Researcher: The target is a bacterial RNA-binding protein: MSGLTHLIIDGSNILHAWPELRALLKRDRDAARARLIDRLAPIHDLEAIRLTLVFDGRGPELVVEHPVGPASFSIIYTPAGTTADDVIEQLVARSATPATCLVATDDQAERSTIEAAGAAWCSARELEARSATASQRQTANTARLNRQTAKTWRTPPPC

The starting binder is a nanobody, numbered sequentially along its chain: QVQLVESGGGSVQAGGSLRLSCAASGSISSNMNFGWFRQAPGKEREGVAALSRGNGRTYYADSVKGRFTVSLDNAKNTVYLQMNSLKPEDTALYYCAAFHLRGIITLSESIYDYWGQGTQVTVSA

Folding the sequences together gives this model.
Amino acid sequence: MSGLTHLIIDGSNILHAWPELRALLKRDRDAARARLIDRLAPIHDLEAIRLTLVFDGRGPELVVEHPVGPASFSIIYTPAGTTADDVIEQLVARSATPATCLVATDDQAERSTIEAAGAAWCSARELEARSATASQRQTANTARLNRQTAKTWRTPPPC
Amino acid sequence: QVQLVESGGGSVQAGGSLRLSCAASGSISSNMNFGWFRQAPGKEREGVAALSRGNGRTYYADSVKGRFTVSLDNAKNTVYLQMNSLKPEDTALYYCAAFHLRGIITLSESIYDYWGQGTQVTVSA
């Protein structure tokens, strides 16, 4: 599908849903958040999709960061007193094209709200599978390029 | 769509005051929030002040706190930036910006969807 899609991630929901992240979250929230960002990056890179990851924050203002670099991968920290799902529901509601938004969450109330606004949802398990697939494709692409480079050094590539 | 038009810029001596205005029109809603940003020559644009229409809260960059005041006239859909005790380092092109996210305060410029063309403020020593 060549159309632009906006993937919006309820970060707190996913941190509790993926077994690796849930285990890490018990010991180190910052490490769990960083790991989630790392596991989502292949989706952003290979699918050419806008990605917005939302975490609960504790500061006085909403903060937007781009730790991967491009503005198309945004991390939002909500201000104290505002939840990630509240921000996500509003991001969908303000979209000019809500039908292009996909919200990753297992929260049934959140799913109902974003559906009413015209967006779709996917489960945490579906997101985990999508992440794993993107990571595998990224690894396979790297291995293919390395083999092609080695053949070019000694012989022309077969294809 | 939202249109923003700034006015009130000009030249003033250090210690003086100016009031900037930002007239908003178009798809105005209770979800709308406003920010003032500035860009000095050769520097990155920075957030100055923010105001949330939904709850009336304000937030200021440390460099202007106590000197600048942001306010909203709901009847006129106009945001003001009162700038007192101006310093030469306040010299910049000042932008009004807005986005729709009820009750949210932020100086993170990347969330802002609508931008004015800017008004110049020059503070001489």
């Amino acid at each position: 599908m060549s159309g632009l899609t906006h993937l919006i991630i309820d970060g707190s929901n996913i941190l509790h849903a993926w077994p690796e992240l849930r285990a890490l979250l018990k010991r180190d929230r910052d490490a769990a958040r960083a790991r989630l960002i790392d596991r989502l990056a292949p989706i952003h890179d290979l699918e050419a999709i806008r990605l917005t990851l939302v975490f609960d924050g504790r500061g006085p203002e909403l903060v937007v960061e781009h730790p991967v670099g491009p503005a198309s991968f945004s991390i939002i920290y909500t201000p104290a007193g505002t939840t990630a799902d509240d921000v996500i529901e509003q991001l969908v509601a303000r979209s000019a094209t809500p039908a292009t938004c996909l919200v990753a969450t297992d929260d049934q109330a959140e799913r109902s709200t974003i559906e009413a606004a015209g967006a779709a949802w996917c489960s945490a398990r579906e997101l985990e599978a999508r992440s794993a697939t993107a990571s595998q494709r990224q690894t396979a692409n790297t291995a293919r390029l390395n083999r092609q480079t080695a053949k070019t050094w000694r012989t022309p590539p077969p294809c | 769509q939202v249109q923003l038009v700034e006015s009130g810029g000009g030249s003033v001596q250090a210690g003086g005051s100016l009031r900037l205005s930002c007239a908003a029109s178009g798809s105005i809603s209770s979800n709308m929030n406003f920010g003032w940003f500035r860009q000095a020559p050769g520097k990155e644009r920075e957030g100055v002040a923010a105001l949330s229409r939904g709850n009336g809260r304000t937030y200021y960059a440390d460099s202007v706190k106590g000197r600048f005041t942001v306010s909203l006239d709901n009847a006129k859909n106009t945001v003001y930036l009162q700038m007192n005790s101006l310093k030469p380092e306040d010299t910049a092109l000042y932008y009004c910006a807005a986005f729709h996210l009820r009750g949210i305060i932020t100086l993170s410029e990347s969330i802002y969807d609508y931008w004015g063309q800017g008004t110049q403020v020059t503070v001489s020593a």

Where do they meet?

Modeller: The binder's CDR3 runs along target residues Glu61 to Val64 and reaches a helix bearing Gln90 and Arg94, while CDR2 sits by target Pro60. All structures and binding effects here are computed, not measured.

Researcher: The first trial swaps binder leucine 101 to asparagine. Is the grip tighter?

Modeller: Seemingly not; its predicted grip loosens greatly. Leu101 rests against target Gln90, near Val87 and Leu91, and with asparagine no reliable pose emerges. A polar amide probably suits those greasy surroundings poorly.

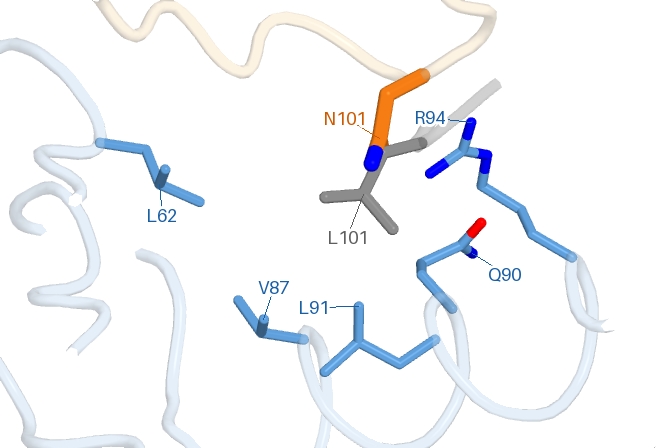
Leucine 101 to asparagine near target Val87, Gln90 and Leu91, with the old side chain gray, the new orange and target residues blue. Each close-up shows one of several predicted models, with close polar atoms joined by dashes; the text follows the consensus of the predictions, so the two can differ.

Researcher: Where does serine 110 to glycine stand against the working design, still our starting sequence?

Modeller: Far behind in predicted binding. Ser110 only grazes target Val64 and His66, so contacts hardly explain the uncertain placement that follows. Glycine may make CDR3 too flexible.

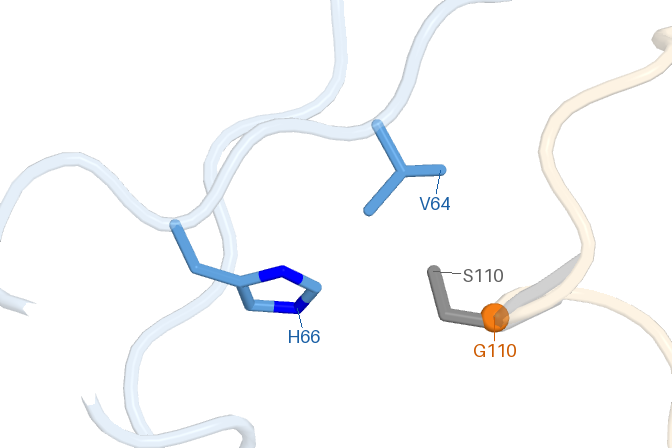
Serine 110 to glycine, overlaid on the earlier pose by target Val64 and His66.

Researcher: Should tyrosine 59 to threonine, in CDR2, bind worse?

Modeller: Yes, it is predicted worse. The ring lies against target Pro60 and Glu61; threonine hydrogen-bonds to Glu61 but leaves Pro60. Binder Leu107 loses its backbone bond to Glu61, while Ile111 gains contact with target Arg94. Covering the proline may matter more than the new bonds.

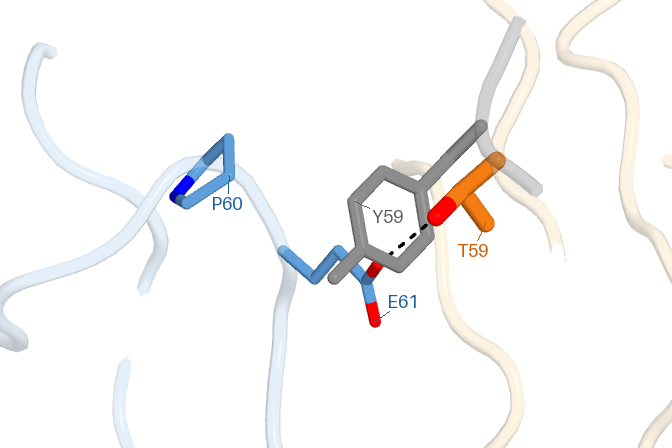
Tyrosine 59 to threonine beside target Pro60 and Glu61.

Researcher: Leucine 101 to glutamate, arginine 102 to phenylalanine, isoleucine 104 to valine and isoleucine 105 to leucine: gain, loss or wash?

Modeller: A large predicted loss. These residues normally touch target Gln90, Glu61, Leu62, Pro79 and Thr82, and the variant finds no convincing fit. Charge at 101 may hurt, but no swap is isolated.

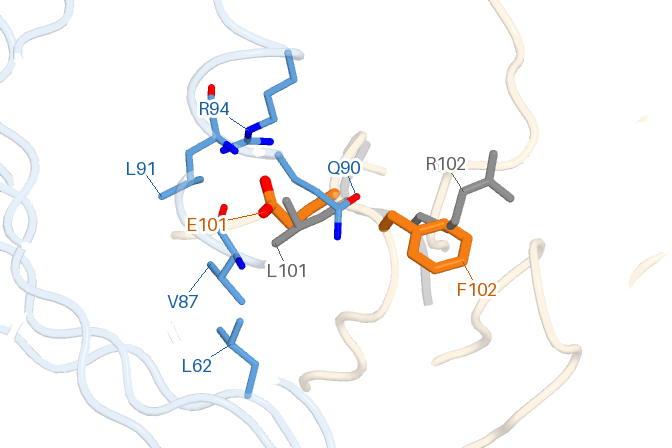
Arginine 102 to phenylalanine and leucine 101 to glutamate, overlaid on the earlier pose near target Gln90 and Arg94.

Researcher: Is isoleucine 105 to threonine worth keeping?

Modeller: Not especially; predicted binding barely changes. Packing against target Glu61 goes, but the backbone-to-backbone hydrogen bond with target Leu62 survives. That bond seems to be the position's main job.

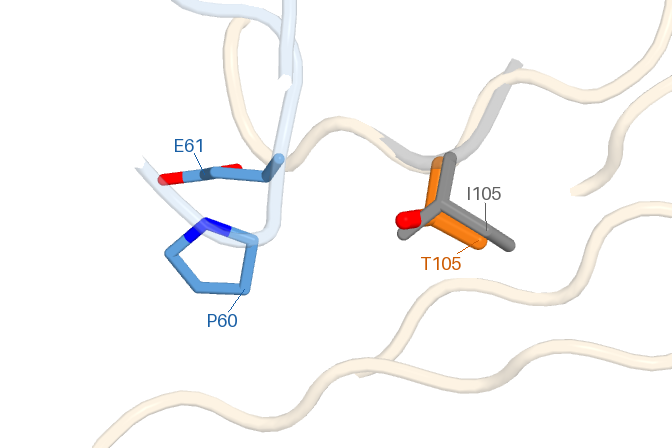
Isoleucine 105 to threonine beside target Pro60 and Glu61.

Researcher: Does arginine 102 to leucine make a better binder?

Modeller: No, a worse one by prediction. The backbone bond to target Gln90 persists, and binder Leu101 even gains contact with target Leu91, so the contacts don't explain the decline.

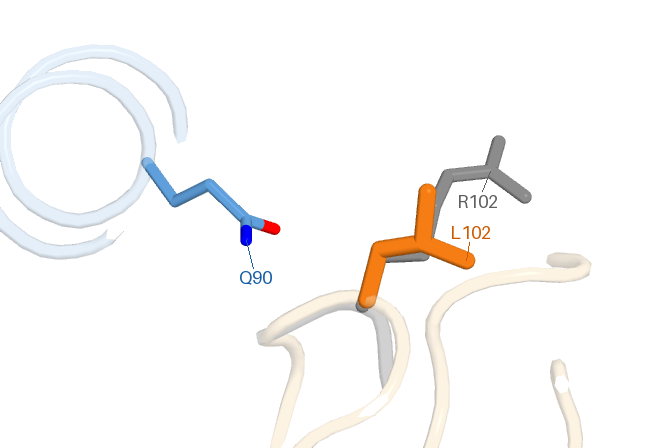
Arginine 102 to leucine beside target Gln90.

Researcher: Does leucine 101 to threonine hold on more tightly?

Modeller: Seemingly not; the modelled grip is far looser. Leucine's contact with target Gln90 gives way to an unsettled pose, as with asparagine. Both replacements are smaller and more polar, suggesting a need for nonpolar bulk.

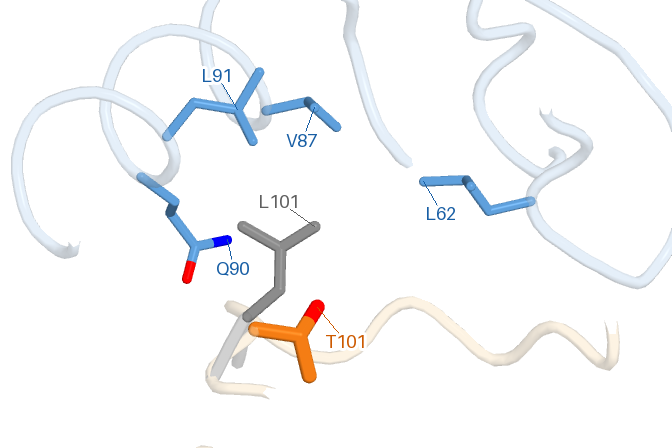
Leucine 101 to threonine, overlaid on the earlier pose near target Val87, Gln90 and Leu91.

Researcher: Where does isoleucine 105 to phenylalanine stand?

Modeller: Far behind the working design, as predicted. Isoleucine's contacts with target Glu61 and Leu62 give way to no dependable arrangement. Since threonine is tolerated, the ring may be too bulky where the backbones pair.

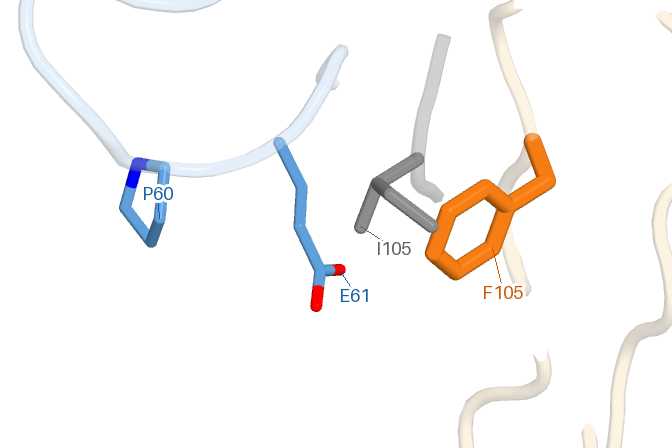
Isoleucine 105 to phenylalanine beside target Pro60 and Glu61.

Researcher: Should tyrosine 59 to leucine, arginine 102 to glutamine, leucine 107 to tyrosine and isoleucine 111 to leucine together bind worse?

Modeller: Yes, much worse in the model. The original residues meet target Pro60, Glu61, Gln90 and Val64, and the variant cannot be placed with confidence. The blame can't be divided.

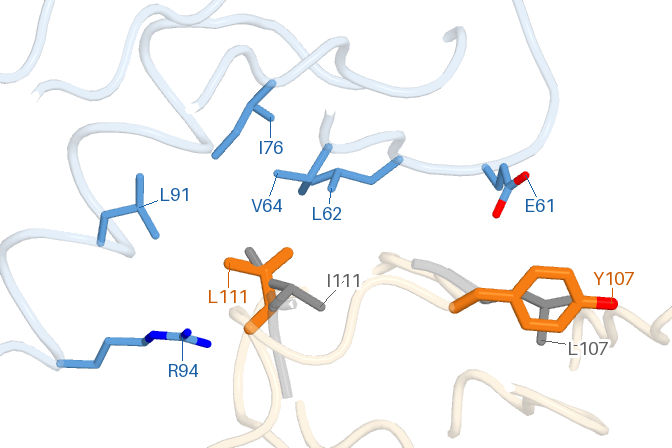
Isoleucine 111 to leucine and leucine 107 to tyrosine near target Glu61, Leu62 and Val64.

Researcher: Tyrosine 59 to arginine, isoleucine 105 to leucine, isoleucine 111 to phenylalanine and aspartate 113 to serine: gain, loss or wash?

Modeller: A large computed loss, with no trustworthy pose. Serine cannot make Asp113's salt bridge to target Arg94, but the residues meeting target Pro60 to Val64 change too, so the cause is unresolved.

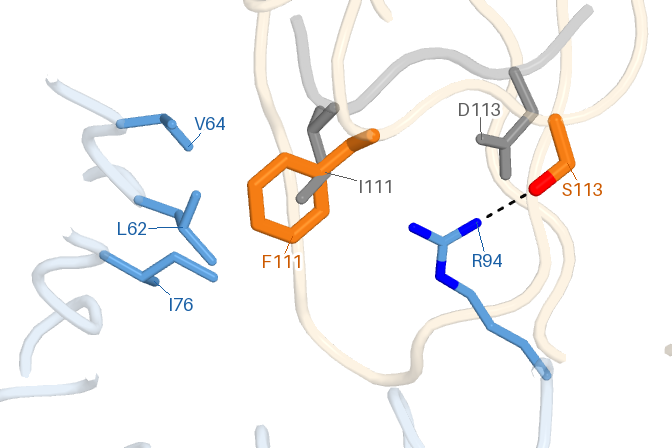
Isoleucine 111 to phenylalanine and aspartate 113 to serine near target Val64 and Arg94.

Researcher: Would phenylalanine 99 to methionine, arginine 102 to tyrosine, isoleucine 104 to leucine and serine 110 to tryptophan be worth adopting?

Modeller: No, predicted binding declines sharply, and the docking becomes uncertain. Tryptophan might crowd target Val64 and His66, which serine just brushes, though the other swaps could disturb contacts with target Arg94, Gln90 or Leu62.

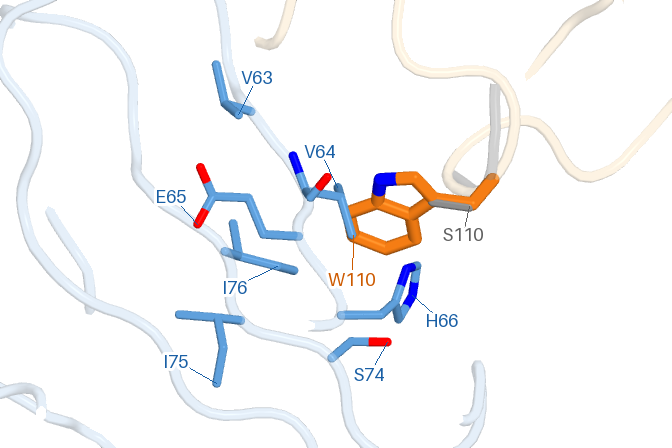
Serine 110 to tryptophan, overlaid on the earlier pose near target Val64 and His66.

Researcher: Does threonine 106 to serine make a better binder?

Modeller: Yes, by prediction, and it becomes the working design. Serine still touches target Leu62 and hydrogen-bonds to its backbone. Binder Ser110 now settles against target Val64, and Ile111 against Leu62. Dropping a methyl group may let the loop sit closer.

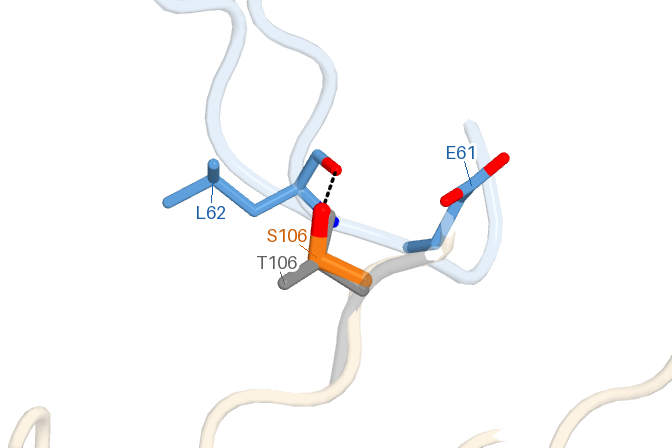
Threonine 106 to serine beside target Glu61 and Leu62.

Researcher: Do serine 52 to alanine, glycine 54 to alanine, arginine 57 to lysine and isoleucine 105 to valine tighten the hold?

Modeller: Seemingly yes; predicted binding improves, and all four join the working design. Lys57 hydrogen-bonds to target Pro60's backbone, where arginine had no lasting contact. Val105 keeps isoleucine's contacts, and neither alanine engages the target. Binder Arg102 loses packing against target Gln90, and Ile104 leaves target Pro79 and Thr82. The lysine bond may help, but it is never tested alone.

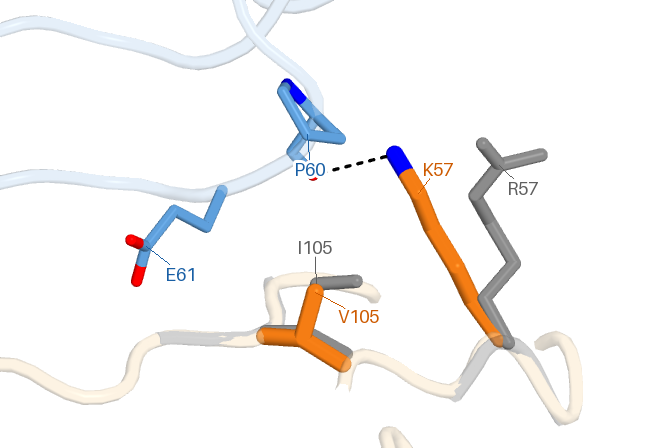
Isoleucine 105 to valine and arginine 57 to lysine beside target Pro60 and Glu61.

Researcher: Where do lysine 57 to valine, tyrosine 59 to glutamine, phenylalanine 99 to glycine and aspartate 113 to glycine leave us?

Modeller: Far behind the working design in predicted binding, without a credible pose. The side chains meeting target Pro60 and Arg94 are replaced together, plausibly loosening both ends of the interface.

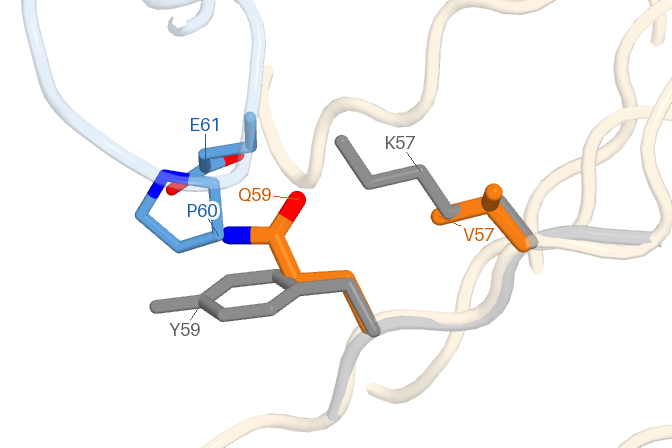
Tyrosine 59 to glutamine and lysine 57 to valine, overlaid on the earlier pose by target Pro60 and Glu61.

Researcher: Should serine 29 to asparagine, methionine 32 to isoleucine, arginine 53 to alanine and histidine 100 to tyrosine bind worse?

Modeller: No, about the same is predicted, and the working design stays. The first three positions make no sustained target contact before or after. Tyr100 keeps histidine's bond to target Arg94, which uses the binder's backbone, and binder Ile104 regains target Pro79.

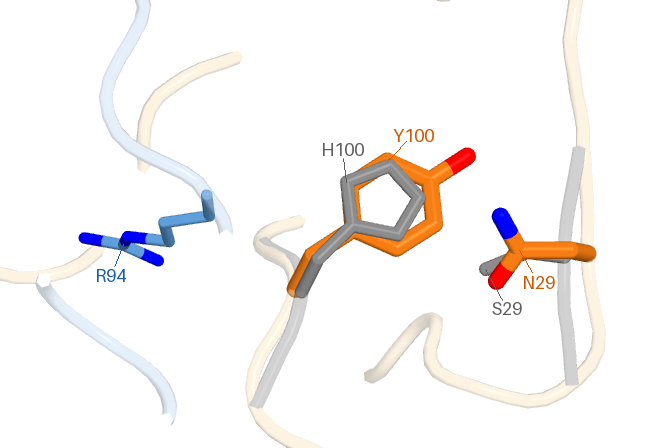
Histidine 100 to tyrosine and serine 29 to asparagine, with target Arg94.

Researcher: Tyrosine 59 to glutamine, isoleucine 104 to asparagine, serine 108 to alanine and serine 110 to arginine: gain, loss or wash?

Modeller: A large predicted loss, with the pose in doubt. Ser108 hydrogen-bonds to target Val64's backbone, and Ser110 by now to target His66. Both hydroxyls go, along with Tyr59's ring and Ile104's greasy contact with target Leu62. Any could contribute.

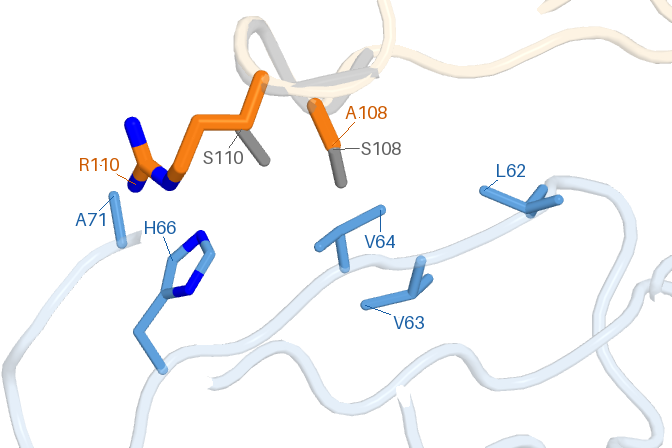
Serine 110 to arginine and serine 108 to alanine, overlaid on the earlier pose near target Val64 and His66.

Researcher: Are tyrosine 59 to methionine, valine 105 to phenylalanine, serine 108 to methionine and isoleucine 111 to leucine worth keeping?

Modeller: No, predicted binding falls steeply, and no firm placement replaces their contacts along target Pro60 to Val64. Phenylalanine 105 is a suspect, given its earlier result alone.

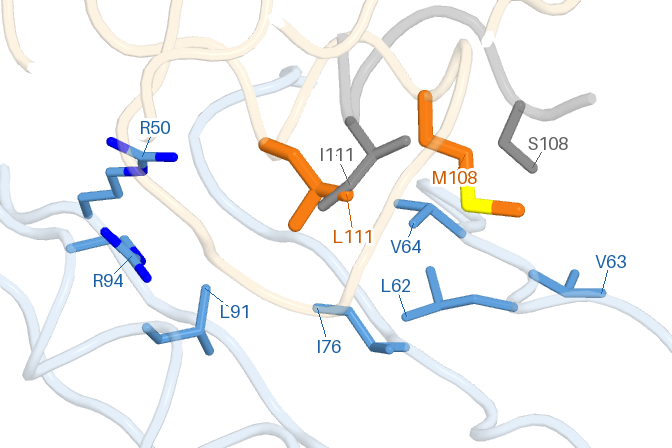
Serine 108 to methionine and isoleucine 111 to leucine near target Leu62, Val64 and Ile76.

Researcher: Which design is best overall?

Modeller: The one carrying Ala52, Ala54, Lys57, Val105 and Ser106, confidently modelled and predicted to bind far better than the start: QVQLVESGGGSVQAGGSLRLSCAASGSISSNMNFGWFRQAPGKEREGVAALARANGKTYYADSVKGRFTVSLDNAKNTVYLQMNSLKPEDTALYYCAAFHLRGIVSLSESIYDYWGQGTQVTVSA

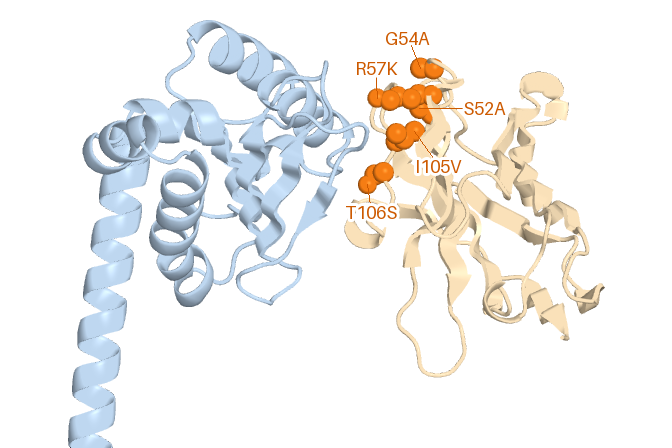
The final complex, with target pale blue, binder pale orange and side chains differing from the start as orange spheres.

Researcher: What does this target want from a binder?

Modeller: The predictions favor a CDR3 fitted closely along target Glu61 to Val64, with a compact, branched residue at binder 105 and serine at 106. They favor leucine at 101 against target Gln90, arginine at 102, and tyrosine at 59 over target Pro60.

The best model also has Lys57 bonding to target Pro60, Ser108 and Ser110 to target Val64 and His66, Ile104 and Ile111 against target Leu62, and Asp113 paired with target Arg94. Apart from Ser110, these are only tested in groups.

The predictions argue against small polar residues at 101, phenylalanine at 105, glycine at 110, threonine at 59, leucine at 102, and replacing several contacting side chains at once.